Antibody variants against a bacterial cytotoxic translational repressor

Our target is the cytotoxic translational repressor of a bacterial toxin-antitoxin stability system: MTREFVILPEFEKSWNKMGLTAENLRELEIYLCLHPENGDVVPGTGGLRKLRWSAQGKGKRGGARVIYVDFAYYEKIYLLGVYPKSVKINLSETEKAEIKRLIKILEQELKNK

We start from this antibody Fv, with all chains numbered sequentially as shown: VH: QVQLQESGPGLVKPSETLSLTCTVSGFFAGIATVHWVRQAPGKGLEWLGVIRLLRPPGYNTPFTSRLTISVDTSKNQFSLKLSSVTAADTAVYYCAREGYSGLDHWGQGTLVTVSS VL: EIVLTQSPDFQSVTPKEKVTITCRASQSVTNYLHWYQQKPDQSPKLLIKHISSLMSGIPSRFSGSGSGTDFTLTINSLEAEDAATYYCQQDISDLSTFGQGTKLEIK

Folding the sequences together gives this model.
């Protein structure tokens, strides 16, 4: 199973600030290529997924919540955000609706290619 | 091609709220990180704030009580509101996109004058 | 707040000379330091990201160096079109700042 990854600049900046390396990012990408469905879909967002993930060799300090969207038909995964386990992400109904519009826009861009 | 364009009233009375819109094309506002920066006449660049995906906006400390930055993904637009303005808020206001790193695309800027 | 202090504030230079501009941070910004050029009546333009990475289309006479708290922008052989104001920016955290600027004029 193959996927092309679209990594947002904010995801990469957050990744680096958490002390995670390029090698750790490759580990995440391999994991998502094998298990693109393992993140839980956030209801009302039209496909936003939240994955609990831990970098190998980092123990408890390598724990992260990865926010992504898998467009399986187009073989693309968008890495949107990453946060430490201690940060709670509670989306309001308004925020979920905005994310749903975002995902539709991203999908439309993929269709136009 | 990536483009940003600021728009707003040009003249605002003291104590009122300055409202600006940044219309973007060539990328989706909903996944972008956009900063607001201003420049008073003859002065340097002053960073105002940033809006990022899935995070609350960040504001420069002197502006935390007066500044609101938002995005409307359906219009592909960012907005800035600055309340209780004075003559010190007279400046050219820029929106700029953060690429992989750094502000790689800037709008043309719009002058806002605060005057009676 | 991380303060960026540029030196000099102003410099009048002859074409073909080497020009250096410094930027000092009040605390370490690691490699989250960027340089911008702003010509009169224009928007700023990103020249260099992450200390030393030239943006596409920027002439090779521009270079950046430094680490941690001390950074330098170098113009190896000044051209007349390089007359502008130059700014450093840090973005290591959610709160960004700019240096006060360095204005270069041609003699």
């Amino acid at each position: 199973m193959t996927r092309e990854f679209v990594i947002l600049p904010e995801f990469e900046k957050s990744w680096n600030k958490m002390g995670l390396t390029a090698e750790n990012l490759r580990e995440l990408e391999i994991y998502l290529c094998l298990h693109p469905e393992n993140g839980d879909v956030v209801p009302g967002t039209g496909g936003l997924r939240k994955l609990r993930w831990s970098a190998q060799g980092k123990g408890k300090r390598g724990g992260a919540r990865v926010i992504y969207v898998d467009f399986a038909y187009y073989e693309k995964i968008y890495l949107l955000g990453v946060y430490p386990k201690s940060v709670k992400i509670n989306l309001s109904e308004t925020e979920k609706a905005e994310i749903k519009r975002l995902i539709k826009i991203l999908e439309q861009e993929l269709k136009n290619k | 091609q990536v483009q940003l364009q600021e728009s707003g009233p040009g003249l605002v009375k003291p104590s009122e709220t300055l409202s600006l819109t940044c219309t973007v094309s060539g990328f989706f506002a909903g996944i972008a990180t956009v900063h607001w920066v201003r420049q008073a006449p003859g002065k340097g660049l002053e960073w105002l704030g940033v809006i990022r995906l899935l995070r609350p906006p960040g504001y420069n400390t002197p502006f935390t009580s007066r500044l609101t930055i938002s995005v409307d993904t359906s219009k592909n637009q960012f907005s800035l509101k600055l309340s209780s303005v004075t003559a010190a808020d007279t400046a050219v206001y820029y929106c700029a996109r953060e690429g992989y790193s750094g502000l790689d695309h800037w709008g043309q800027g719009t002058l806002v004058t605060v005057s009676s | 707040e991380i303060v960026l202090t540029q030196s000099p504030d102003f410099q009048s230079v002859t074409p073909k000379e080497k020009v250096t501009i410094t930027c000092r941070a009040s605390q370490s910004v690691t490699n989250y330091l960027h340089w911008y050029q702003q010509k009169p009546d224009q928007s700023p333009k990103l020249l260099i990201k992450h200390i030393s990475s030239l943006m596409s289309g920027i002439p090779s006479r521009f270079s950046g160096s430094g680490s941690g708290t001390d950074f330098t922008l170098t113009i190896n052989s000044l051209e007349a079109e390089d007359a502008a104001t130059y700014y450093c920016q840090q973005d290591i955290s959610d709160l960004s700042t700019f240096g006060q600027g360095t204005k270069l004029e041609i003699k």

The binding outcomes here are computed from predicted structures, and nothing is measured.

We begin with VH Arg55Ile, in CDR-H2, which is predicted to leave binding about the same. The arginine forms a salt bridge with target Glu10 and rests against Tyr83. Isoleucine gives up the bridge but keeps the Tyr83 contact and reaches target Ile89, so added nonpolar contact may offset the lost charge pair. The starting design remains our template, the best design so far, on which each mutant is built and against which it is judged.

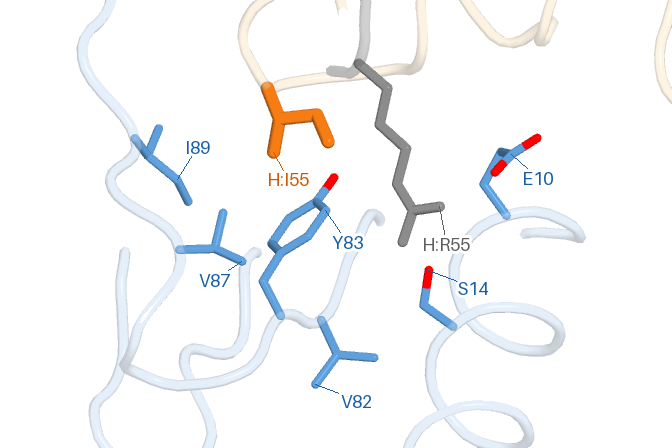
VH Arg55Ile is shown with the old side chain in gray, the new one in orange, and target residues including Glu10, Tyr83 and Ile89 in blue. These views use one predicted model apiece and draw its polar contacts as dashes; the text follows the consensus of the predictions, so the two can differ.

Next door, VH Leu53Phe and Leu54Thr together are predicted to impair binding. In the template, Leu53 lies against target Leu80, and Leu54 against target Ile67 and Ile99. The mutant cannot be placed reliably on the target. A bulkier ring or a smaller, more polar threonine could each fit this hydrophobic patch poorly, but we cannot separate them.

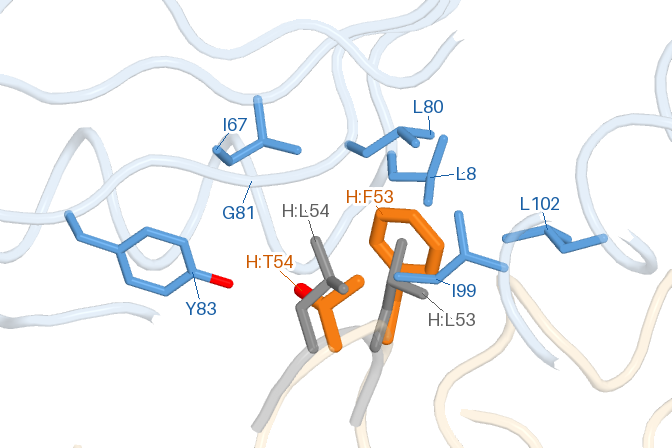
VH Leu53Phe and Leu54Thr are laid onto the template's pose, near target Ile67, Leu80 and Ile99.

Pairing VH Glu98Ile in CDR-H3 with VL Tyr32Asn in CDR-L1 is also predicted to impair binding. The glutamate forms a salt bridge with target Lys13, while the tyrosine only grazes Lys13 and Asn16. We have no dependable pose for the mutant. Isoleucine cannot make that bridge, though losing the aromatic ring may matter too.

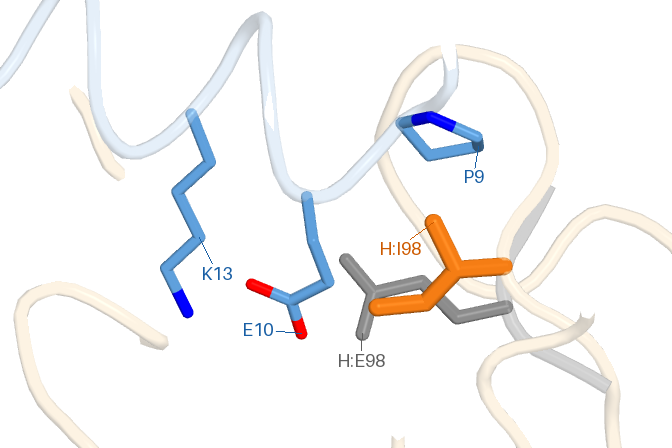
VH Glu98Ile appears with target Pro9, Glu10 and Lys13.

Back in CDR-H2, VH Arg52Pro is predicted to impair binding. Arg52 lies along target Glu10 and pairs with its charge, despite the positive Lys13 nearby. Where the mutant sits is uncertain, but proline removes the charge and restricts the backbone, and either could be costly.

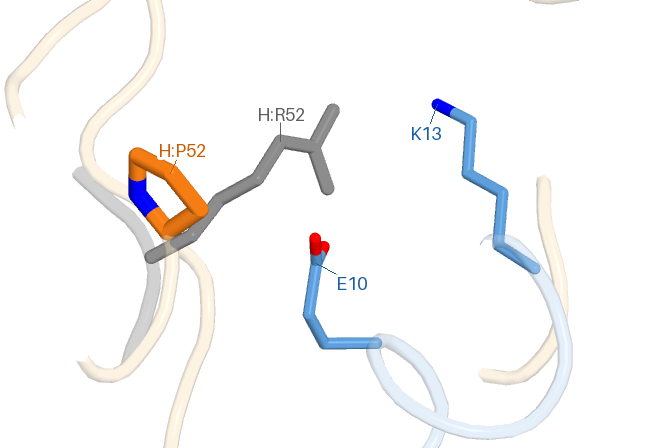
VH Arg52Pro is drawn beside target Glu10 and Lys13.

Now take VL Thr30Arg, in CDR-L1, which is predicted to improve binding greatly. Threonine makes no consistent contact, whereas arginine just reaches Asn16 and Lys17 on a target helix. VL Tyr32 also gains a hydrogen bond to target Asn16. The longer side chain may help settle the loop against this helix, although such light contacts hardly explain so large an effect. This mutant becomes the template.

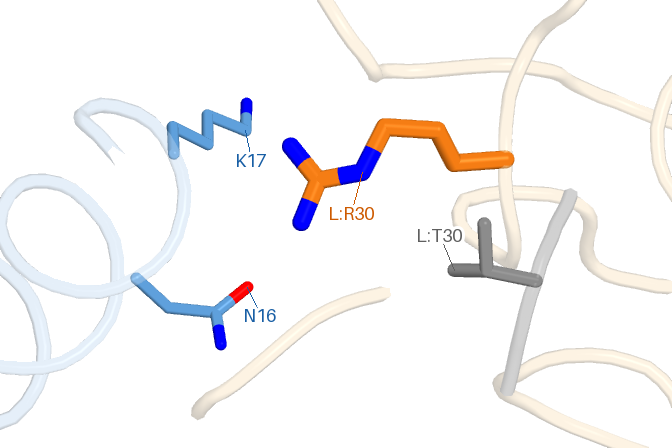
VL Thr30Arg is shown near target Asn16 and Lys17.

When we combine VH Gly30Ile in CDR-H1 with VH Leu54Tyr, the pair is predicted to impair binding severely. Gly30 only brushes target Leu102, and Leu54 nestles among target Ile67, Leu80 and Ile99. Both mutations add bulk, so crowding is plausible, but there is no trustworthy pose in which to check it.

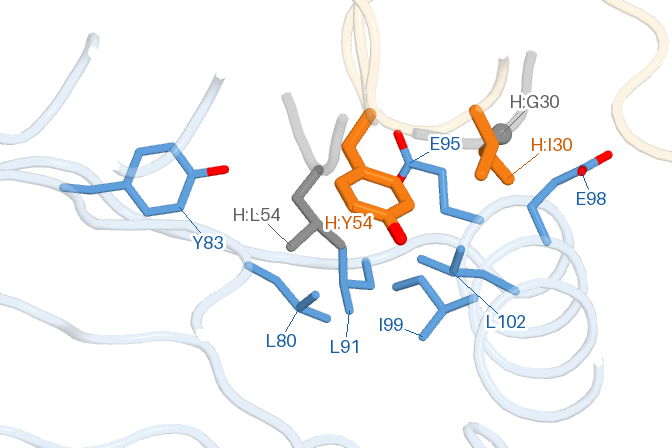
VH Gly30Ile and Leu54Tyr appear among target Leu80, Tyr83, Ile99 and Leu102.

On its own, VH Glu98Gln is predicted to impair binding. Glutamine has nearly the shape of glutamate but no charge, and the salt bridge to target Lys13 becomes a hydrogen bond. VH Arg52 also loses its bridge to target Glu10. We can infer that the acid supports a network of charges, and that this outweighs any repulsion from Glu10.

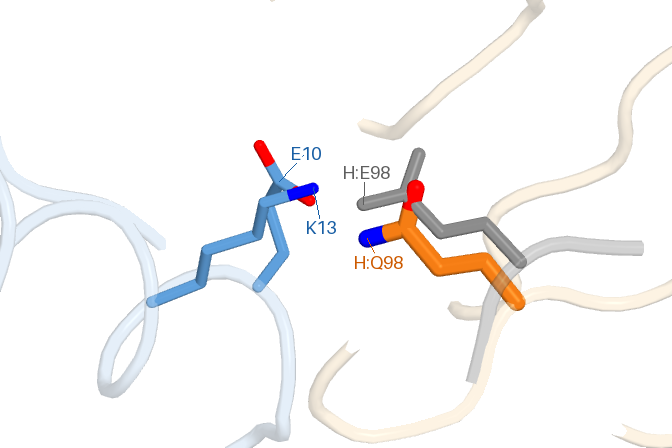
VH Glu98Gln is drawn with target Glu10 and Lys13.

One position along CDR-H3, VH Gly99Tyr is predicted to improve binding. Glycine scarcely meets target Lys13, while tyrosine lays its side chain against target Pro9. Nearby, target Glu10 gains a salt bridge from VH Arg55 and loses a hydrogen bond from VH Thr33. Aromatic rings often sit well on proline, which probably contributes here. We carry Tyr99 forward alongside VL Arg30.

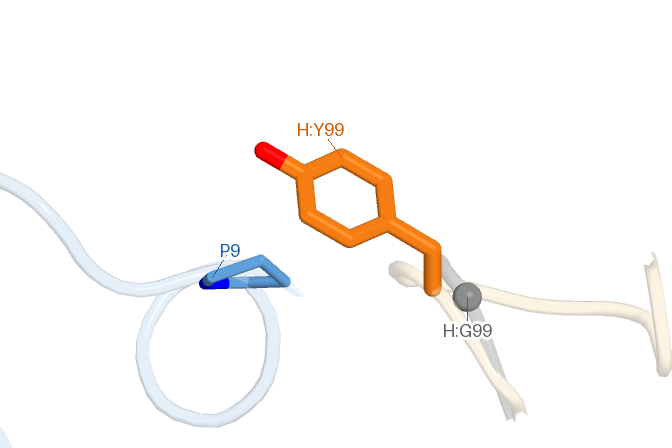
VH Gly99Tyr is shown beside target Pro9.

VH Phe28Tyr in CDR-H1, together with VH Glu98Met, is predicted to impair binding greatly. Phe28 covers target Leu102 and Ile105, and VH Glu98 pairs with target Lys13. The mutant's placement is unresolved. Losing the acid fits what we saw with glutamine, but a hydroxyl near a hydrophobic helix face could add its own penalty.

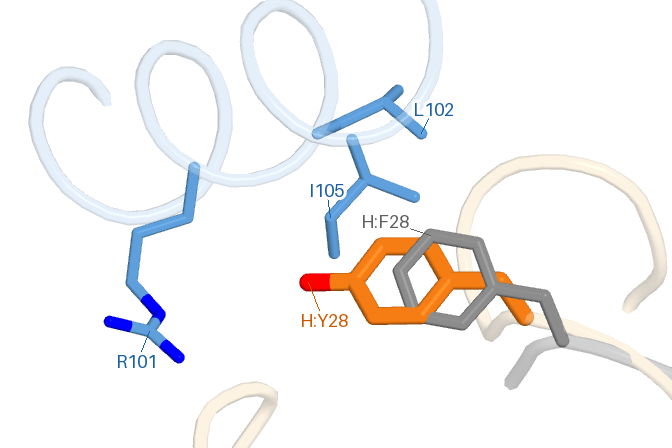
VH Phe28Tyr appears with target Arg101, Leu102 and Ile105.

The combination of VH Leu54Tyr and Tyr99Trp is likewise predicted to impair binding sharply. Tryptophan still rests on target Pro9. Tyr54, however, keeps only target Ile67, losing the leucine's contacts with Leu80 and Ile99 and its backbone hydrogen bond to Tyr83. Neighboring VH Arg55 also lets go of target Glu10 and Tyr83. This suggests that tyrosine fits the patch poorly, though we never see either mutation alone.

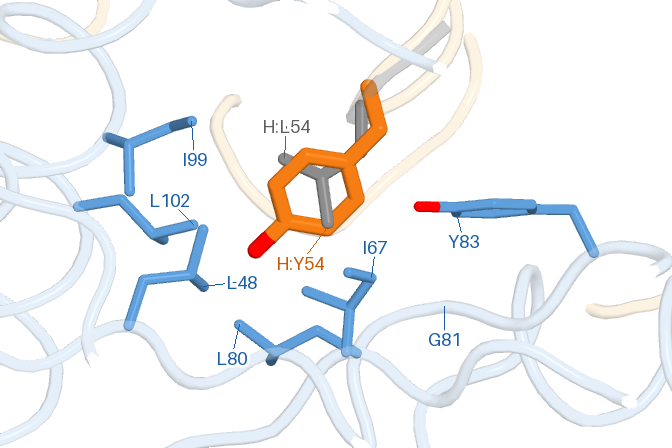
VH Leu54Tyr is drawn among target Ile67, Leu80, Tyr83 and Ile99.

Returning to CDR-L1, we find that VL Arg30Ser is predicted to impair binding. In the current template, arginine hydrogen-bonds to target Asn16, including its backbone. Serine makes no lasting contact, and VL Tyr32 loses its hold on target Lys13 and Asn16. Like the original threonine, serine seems too short to reach the helix.

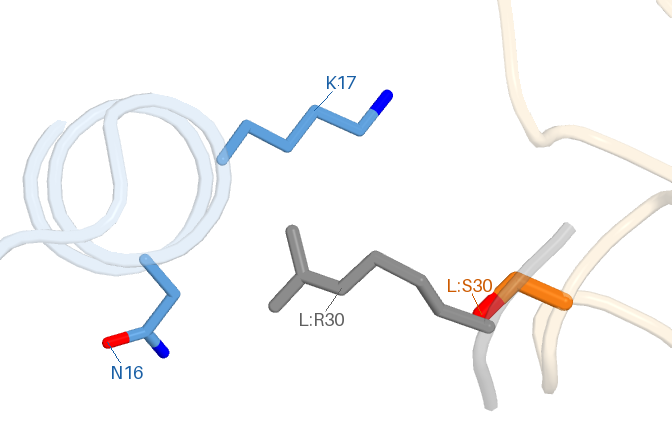
VL Arg30Ser is shown with target Asn16 and Lys17.

Together, VH Phe28Leu and VL Tyr32Phe are predicted to improve binding. At VH position 28, contact shifts from target Leu102 and Ile105 to Ile105 and Leu106. VL Phe32 gives up the hydrogen bond to target Asn16 but stays against Lys13 and Lys17, whose long hydrocarbon stems can accommodate a ring. Elsewhere, VH framework residue Thr73 meets target Ile105, and VL Asp91 gains a backbone hydrogen bond to target Lys13. The overall fit may be closer, but neither mutation can take sole credit. Both enter the template.

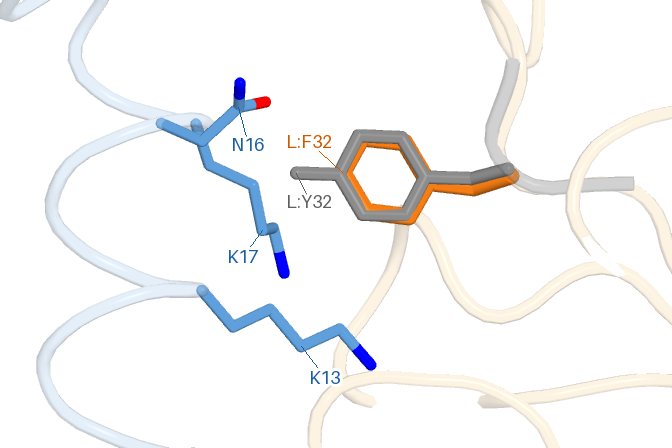
VL Tyr32Phe appears beside target Lys13, Asn16 and Lys17.

In CDR-H3, VH Tyr100Phe with Ser101Glu is predicted to impair binding severely. Tyr100 touches target Glu12 and Lys13, whereas phenylalanine retains only Glu12. Glu101 presses against Lys13, which serine only skims, yet forms no salt bridge. VL Phe32 loses its contact with that lysine, and VL Arg30 its hydrogen bond to target Asn16. The pair may disturb how both chains meet this helix.

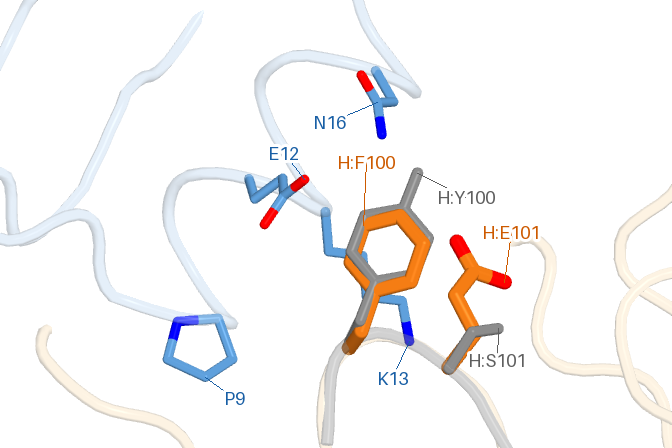
VH Tyr100Phe and Ser101Glu are drawn with target Pro9, Glu12, Lys13 and Asn16.

VL Asp91Glu, in CDR-L3, is predicted to impair binding. The salt bridge to target Lys13 survives, but the backbone hydrogen bond moves from Lys13 to Lys17. Farther away, VH Leu53 and Thr73 lose contact with target Leu102 and Ile105, respectively. Since the charge is unchanged, the extra length may be shifting the antibody's seat.

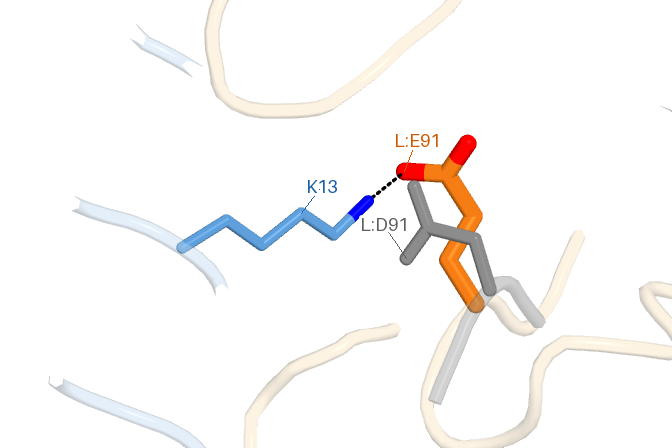
VL Asp91Glu is shown next to target Lys13.

Combining VH Ser101Glu with VL Arg30Tyr is predicted to impair binding greatly. Glu101 again lies against target Lys13 without a salt bridge, while VL Phe32 loses its contact there and VL Asp91 its backbone hydrogen bond. Tyr30 gives up the arginine's bond to target Asn16 and finds no stable partner. Glutamate may intrude on a lysine that is already well surrounded, but its share of the effect is unknown.

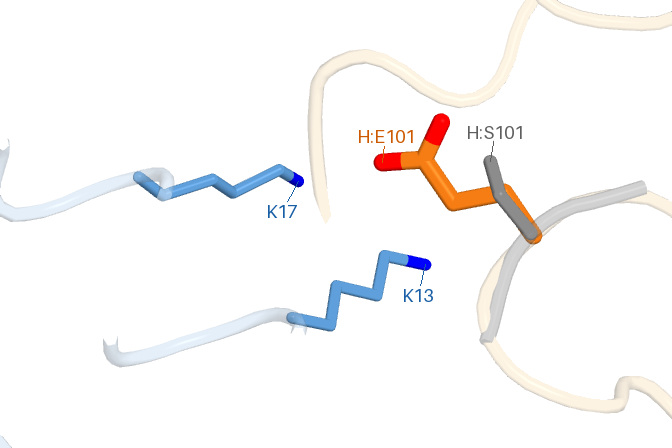
VH Ser101Glu appears near target Lys13 and Lys17.

The best design overall carries VH Phe28Leu and Gly99Tyr with VL Thr30Arg and Tyr32Phe, and is predicted to bind far better than the start: VH: QVQLQESGPGLVKPSETLSLTCTVSGFLAGIATVHWVRQAPGKGLEWLGVIRLLRPPGYNTPFTSRLTISVDTSKNQFSLKLSSVTAADTAVYYCAREYYSGLDHWGQGTLVTVSS VL: EIVLTQSPDFQSVTPKEKVTITCRASQSVRNFLHWYQQKPDQSPKLLIKHISSLMSGIPSRFSGSGSGTDFTLTINSLEAEDAATYYCQQDISDLSTFGQGTKLEIK

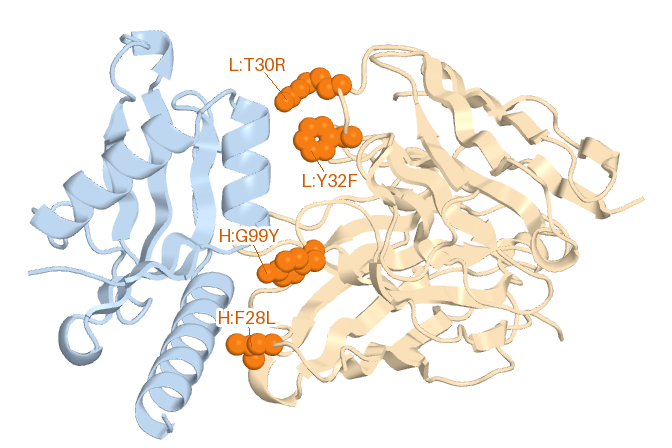
The whole complex shows the target in pale blue and the antibody in pale orange, with side chains that differ from the start as orange spheres.

So what does this target want from a binder? On its hydrophobic surface, the predictions favor aliphatic side chains: VH Leu28 and Ile31 along the target helix bearing Leu102, Ile105 and Leu106, and VH Leu53 and Leu54 around target Leu80. On the charged helix, they favor VH Arg52 opposite target Glu10, and VH Glu98 and the short acid VL Asp91 opposite target Lys13. Around these charges they favor rings, with VH Tyr99 on target Pro9, VH Tyr100 on target Glu12 and Lys13, and VL Phe32 on target Lys13 and Lys17. A long hydrogen-bond donor, VL Arg30, reaches target Asn16, while VH position 55 tolerates either arginine or isoleucine.

The predictions argue against neutralizing VH Glu98, putting proline at VH position 52, shortening VL Arg30 or lengthening VL Asp91. More tentatively, because we see them only in paired mutations, they also disfavor tyrosine at VH position 54 and glutamate at VH position 101.